# Shaping a minibinder for a DUF7079 protein

The target is a DUF7079 domain-containing protein from Pseudomonadaceae, possibly a single domain of it: MTHDDKVRLWSALSDVFIDNEIDYPAIAREVAGYDRAAVKEAFFEEVAPVCYSNMQAPIPPIWTAFDSTRLADTIDSNQQARRSSRFRRMRHKVLVAYLRFRLRGDWSRIEQELEGQDSQRAG

The starting binder has 78 residues: MIEFTPEERAYLRREFRRLYREGLREYPFLFELEAFLFGDDELFYTEDELFDRYYRAARRNGVSAARLLRRFRRRFAF

A model of the two together, with the target as the first chain:
């Protein structure tokens, strides 16, 4: 998967975290061409740790779409910081474990939409 | 700035209280864990202080009652 592919994947998944109704079918269509395990890993390990705070704010700054360049730069920066710090790697693992629980419903909605698209292909 | 009716405010307050108290009762350690992981100071506010923060923010930014309820559900329902 190229970095450009990752940026497109991250941007699609970031739509889960906007201050609006979430179009899970649209998100699923955008990520359907990627390996599902890779999509799930990107969602919980890279996108959610950066974007979850938008869901926590009383005044969410992001209501339409995350800027794909700034998102990618932030994810890349966080990955580099984790390479140089065991503490940051450990904190990240704890955070991801929490987010896997907290966002399980959102992932289930995406997964259901992906399964629906597979069924249309089988029909 | 948006103004809520007294009926809207009362409903928003009840829904906030319900979601917050259910979450705290069902998952008390998760609120503490989230505060630790994100540096979140919401753990230190009273229920009323926290509601006031969301309510005032919604008024200042023109956020509808329906949109504010969606935010409560996303933020406090696990």

On the target, Tyr52, Met55, Gln56, Leu95, Tyr98 and Phe101 offer a largely hydrophobic helical surface with some hydrogen-bonding groups. A proline-rich loop adds Pro58, Ile59 and Pro60, and the site's charged residues include Asp19, Arg102, Arg104 and Asp106.

All structures and binding effects here come from computation, not experiment. Each round makes replacements in the baseline, the best binder so far, and is judged against it.

## 1. Y45M

What happens when methionine replaces Tyr45 in a binder loop?

Result: The replacement is predicted to be neutral, and the baseline stays. Neither side chain keeps a lasting contact with the target, and new packing of binder Arg53 against target Pro58 brings no evident benefit.

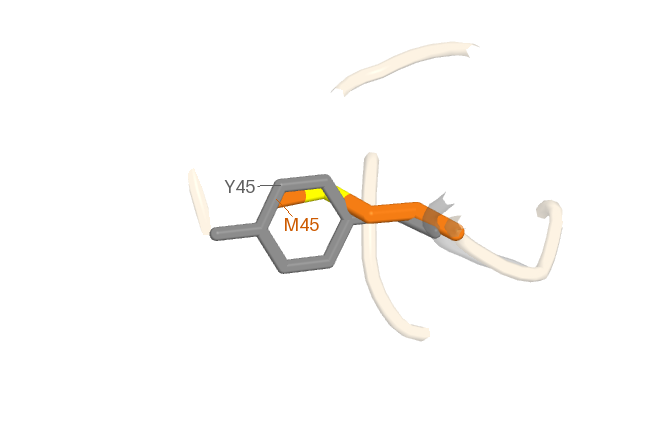
Y45M, with the old side chain gray and the new one orange; target residues, blue in close-ups, are too distant to appear. Each close-up shows one of several predicted models, with close polar atoms joined by dashes; the text goes by what most predictions agree on, which may be fewer bonds.

## 2. R75G

How does the binder fare with glycine in place of Arg75 in helix 4?

Result: It scores about level with the baseline, so Arg75 stays. Packing against target Gln56 disappears, but the hydrogen bond to target Arg102 survives because it uses the binder's backbone. The side chain seems to contribute little on balance.

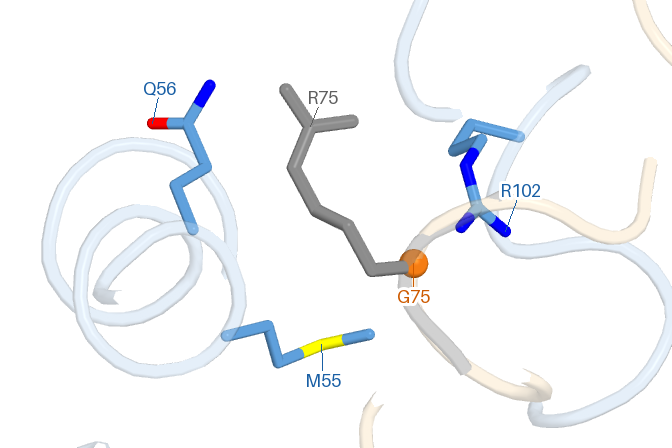
R75G beside target Met55, Gln56 and Arg102.

## 3. D40S

What follows when the binder's loop residue Asp40 becomes an uncharged serine?

Result: Predicted affinity rises, and D40S enters the baseline. Both side chains only graze target Gln56, so the effect may be indirect: binder Glu34 gains a hydrogen bond to that glutamine. Meanwhile, binder Leu30 slips off target Tyr98 and Phe101, and binder Arg75 approaches the like-charged target Arg102.

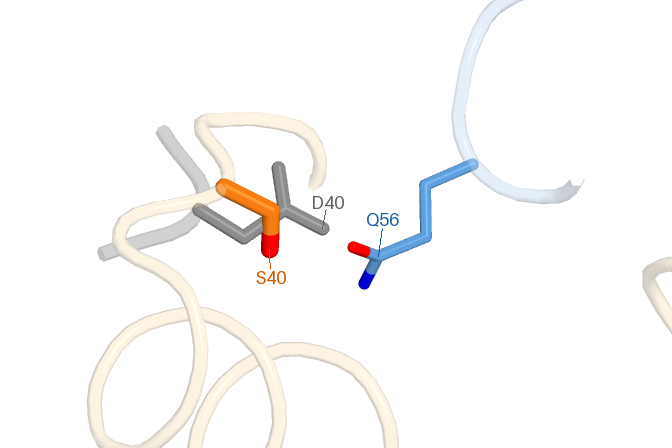
D40S with target Gln56.

## 4. R71H

How does histidine compare with arginine at binder position 71, in helix 4?

Result: The histidine variant is predicted to bind better and is carried forward. Arg71 hydrogen-bonds to the target backbone at Met55, Ala57 and Pro58, and rests against Pro60. His71 trades the Met55 bond for packing and keeps the rest, suggesting that a compact polar ring suits this loop. Binder Arg67 also meets target Asp19, and binder Leu30 regains its aromatic partners, though binder Phe38 leaves target Tyr98.

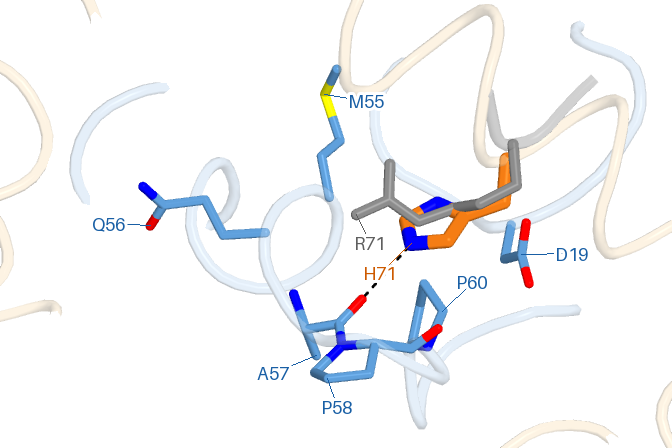
R71H among target Asp19, Met55, Ala57, Pro58 and Pro60.

## 5. L37V

Does it matter if Leu37, in the binder's helix 2, shortens to valine?

Result: Predicted affinity falls sharply, and leucine is retained. Valine preserves the backbone hydrogen bond to target Arg91 and the packing on Leu95, but no longer reaches target Tyr98. Leucine's length probably matters, and valine's branching near the backbone is also less suited to a helix. Farther away, binder Leu30 and Phe78 lose their contacts with target Phe101 and Arg104, respectively.

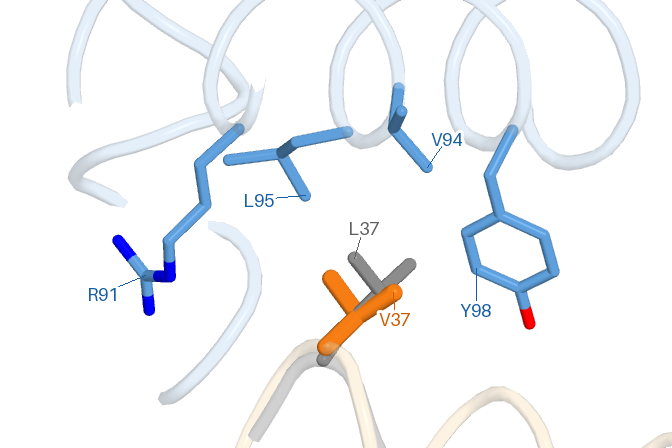
L37V facing target Arg91, Val94, Leu95 and Tyr98.

## 6. A57M

What does a longer side chain, methionine, do at binder Ala57 in helix 3?

Result: The replacement is predicted to be deleterious and is dropped. Alanine touches target Ile59, while methionine reaches Pro58 as well. However, binder His71 loses its packing on target Met55, and binder Arg74 picks up target Ile18 and Ile22. The added bulk may shift how helix 4 sits.

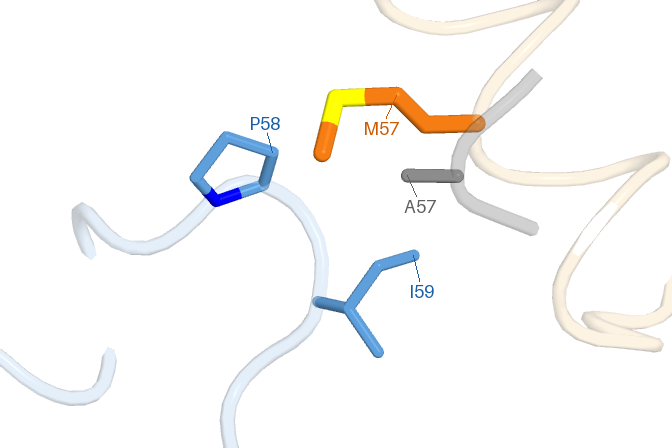
A57M next to target Pro58 and Ile59.

## 7. E34D, A58L and R75G

What if the binder takes aspartate at 34, leucine at 58 and glycine at 75, across helices 2, 3 and 4?

Result: The combination scores far below the baseline and is discarded. No reliable bound arrangement emerges. In the baseline, Glu34 packs against and hydrogen-bonds to target Tyr52 and Tyr98, which a shorter aspartate might not reach. Ala58 just brushes target Ile59, where leucine might crowd. R75G alone is neutral in round 2, which casts suspicion on the other two without separating them.

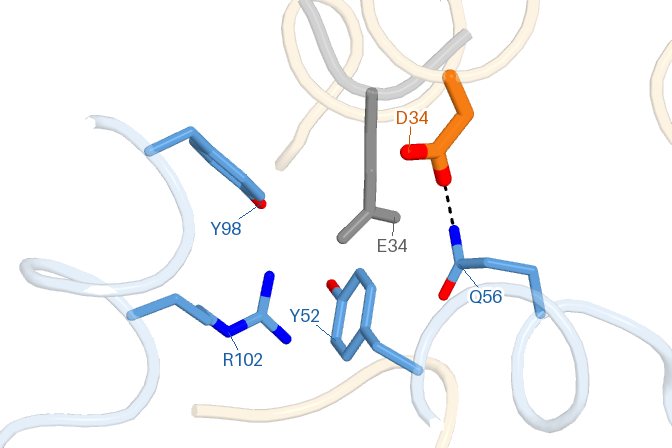
E34D with target Tyr52, Gln56, Tyr98 and Arg102.

## 8. F38N

How does the binder respond to asparagine in place of Phe38 in helix 2?

Result: The change is predicted to be severely damaging, so Phe38 remains. Its ring lies against target Tyr52, Gln56 and Leu95, a surface that a small polar amide would probably cover poorly. The variant cannot be placed on the target with confidence, leaving its contacts unknown.

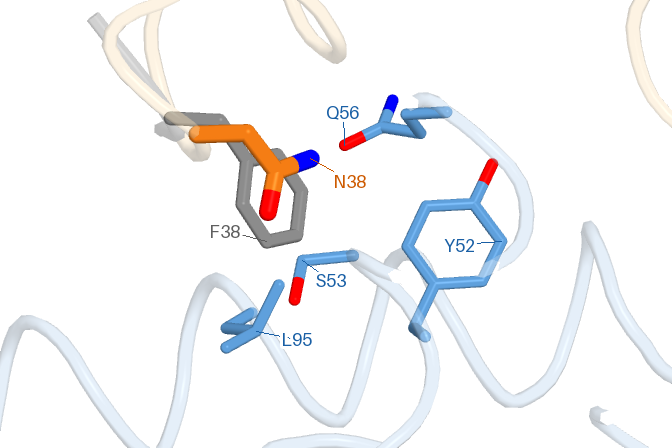
F38N near target Tyr52, Ser53, Gln56 and Leu95.

## 9. R74G

What is the effect of glycine at binder Arg74, in helix 4?

Result: This variant is predicted to bind far worse and is set aside. Arg74 forms a salt bridge with target Asp106, hydrogen-bonds to the backbone of target Val16 and lies along target Met55. Glycine retains only the backbone bond to target Arg102. Binder Arg67 and His71 lose contacts too, suggesting that the arginine steadies this stretch of helix.

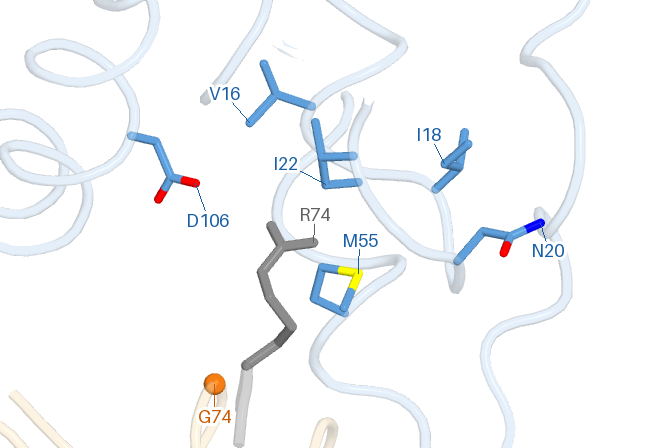
R74G amid target Val16, Ile18, Met55 and Asp106.

## 10. R74Y

And if the same arginine becomes tyrosine?

Result: Predicted affinity falls steeply, and Arg74 stays. Tyrosine packs against target Tyr52 and Met55 and keeps the backbone bond to Arg102, but the links to target Val16 and Asp106 are gone. Together with round 9, this suggests that the position needs arginine's charge and hydrogen-bond donors as well as its bulk.

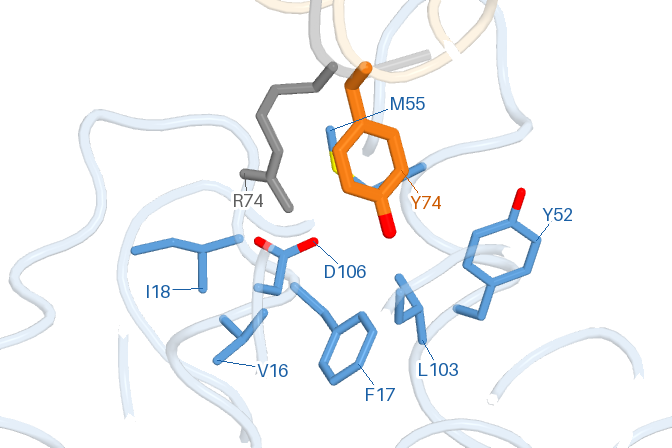
R74Y with target Val16, Tyr52, Met55 and Asp106.

## 11. Y27E, L33P and H71L

What comes of glutamate at binder loop position 27, proline at 33 in helix 2 and leucine at 71 in helix 4?

Result: The set is predicted to be strongly deleterious and is not kept. Its placement on the target is uncertain. In the baseline, Tyr27 rests on target Phe101, Leu33 rests on target Tyr98, and His71 bonds to the target's loop backbone. Glutamate removes an aromatic ring, proline can break a helix, and leucine's side chain cannot hydrogen-bond, so any of them could contribute.

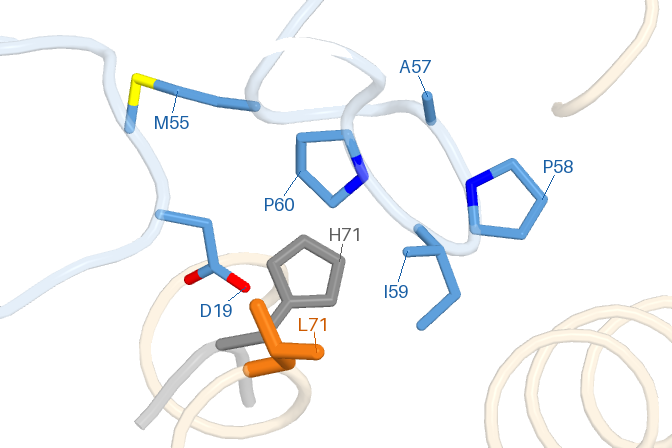
H71L beside target Met55, Ala57, Pro58 and Pro60.

## 12. F38Y, R75L and F78Q

How does the binder do with tyrosine at 38, leucine at 75 and glutamine at its last position, 78?

Result: It scores far below the baseline, which stands, and yields no trustworthy complex. Tyrosine adds a hydroxyl where Phe38 meets target Tyr52, Gln56 and Leu95, perhaps without room for it. The other replacements alter side chains that lean on target Gln56 and Arg102, respectively, so the cause is unresolved.

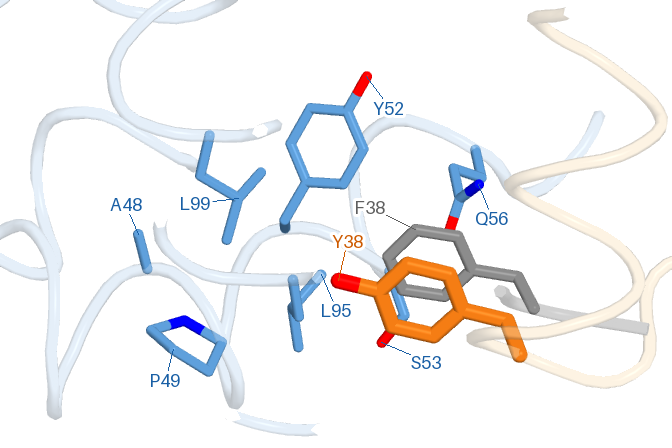
F38Y among target Pro49, Tyr52, Gln56, Leu95 and Leu99.

## 13. A77I

Does isoleucine in place of Ala77, in the binder's tail, make a difference?

Result: It is predicted to be tolerated, with no clear gain, and the baseline is unchanged. Either residue only skims target Arg102. Binder Leu30 and Leu37 lose packing on target Tyr98 and Leu95, respectively, at no apparent cost.

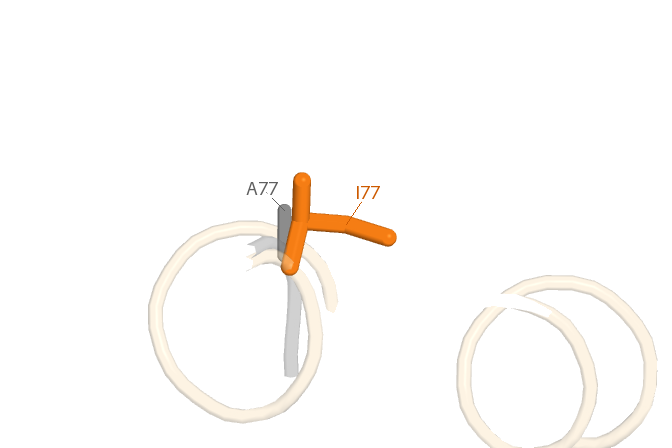
A77I, with no target residue near enough to draw.

## 14. L30A

What happens when binder Leu30, in helix 2, is trimmed to alanine?

Result: The replacement is predicted to be beneficial and joins the baseline. Leucine lies against target Tyr98 and Phe101, whereas alanine scarcely reaches Tyr98. Binder Tyr27, however, gains a hydrogen bond to target Arg104. The smaller residue may let the neighbouring loop settle more favorably.

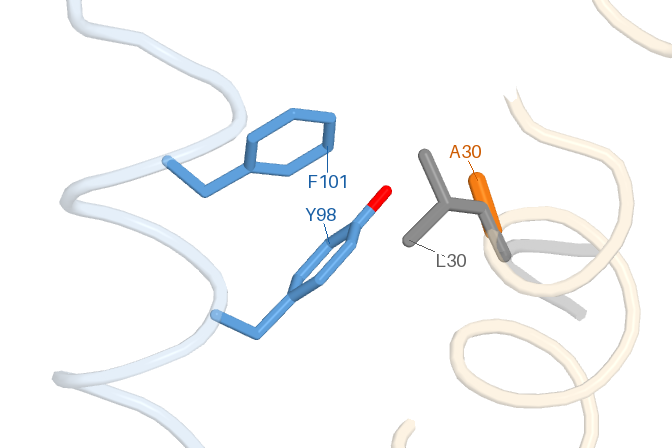
L30A opposite target Tyr98 and Phe101.

## 15. L24R

What does arginine do in place of Leu24, in the binder's helix 1?

Result: The variant scores above the baseline and takes its place. Neither residue has a persistent target partner, so the contacts do not explain the gain.

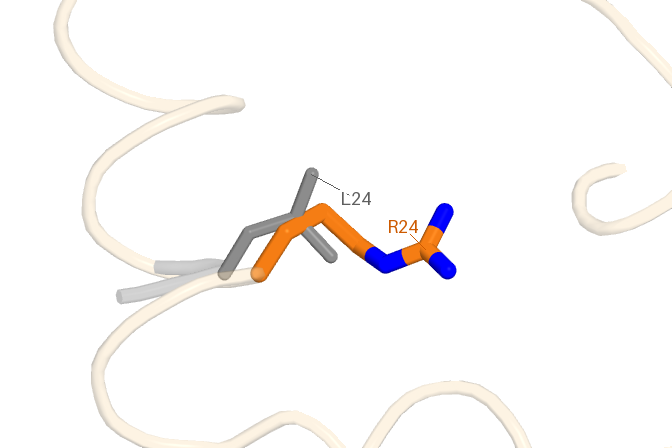
L24R, with no target residue in drawing range.

## 16. Y54F, H71D and R75K

How does phenylalanine at 54 in helix 3 combine with aspartate at 71 and lysine at 75 in helix 4?

Result: The binder is predicted to bind much worse, and none of these replacements is kept. Phe54 preserves packing on target Pro58, while Lys75 exchanges packing on target Gln56 for a bond to its backbone. Asp71 loses histidine's contacts with target Met55, Ala57 and Pro60 and puts negative charge near target Asp19. That is a plausible cause, though H71D is not tested alone.

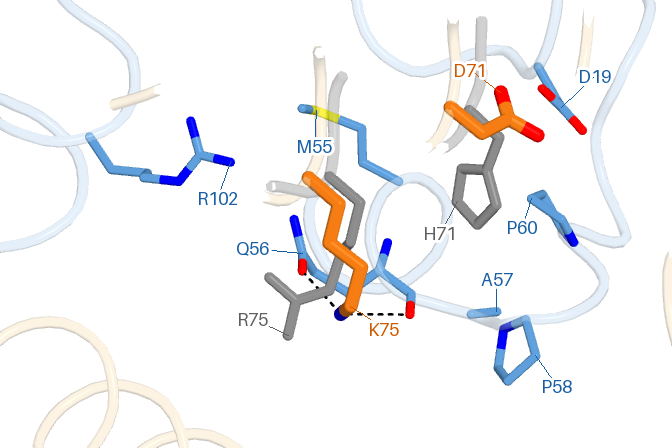
R75K and H71D with target Asp19, Met55, Gln56, Pro60 and Arg102.

## 17. F36V, L43A and L50A

What if binder Phe36 in helix 2 shrinks to valine, while Leu43 in a loop and Leu50 in helix 3 become alanine?

Result: Together they are predicted to be advantageous, and all are adopted. None of the old residues steadily engages the target, and of the new ones only Val36 brushes it, at Arg91. Binder Phe38 gains packing on target Leu99 and binder His71 regains its bond to the backbone of target Pro58, while binder Asn61 leaves target Ile59. The binder may repack, but no single replacement can be credited.

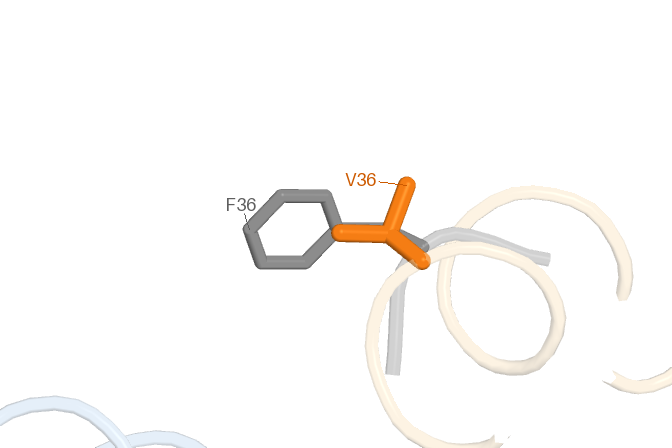
F36V, with no target residue close enough to show.

## What this target wants

The best design carries L24R, L30A, F36V, D40S, L43A, L50A and R71H. Its interface is confidently modelled, and it is predicted to bind far better than the starting binder.

Final sequence: MIEFTPEERAYLRREFRRLYREGRREYPFAFELEAVLFGSDEAFYTEDEAFDRYYRAARRNGVSAARLLRHFRRRFAF

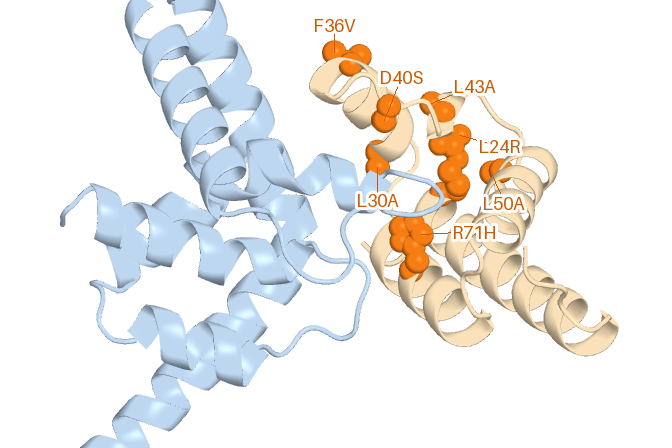
The final complex, with the target pale blue, the binder pale orange and the changed side chains as orange spheres.

On binder helix 2, the predictions favor substantial hydrophobic side chains: leucine at 37 against target Leu95 and Tyr98, and phenylalanine at 38 against target Tyr52, Gln56 and Leu95. Binder Glu34 adds hydrogen bonds to the target's tyrosines, although its importance is not isolated.

On helix 4, they favor arginine at 74 to pair with target Asp106, and histidine at 71 to bond with the proline-rich loop. Alanine is preferred to the larger residues compared at binder positions 30 and 57, and serine to aspartate at 40. Positions with little direct contact can also raise predicted affinity.

The predictions argue against shortening binder Leu37, putting a small polar residue at 38, or giving up Arg74's charge and hydrogen bonds. More tentatively, they also disfavor proline within helix 2 and an acidic side chain near target Asp19.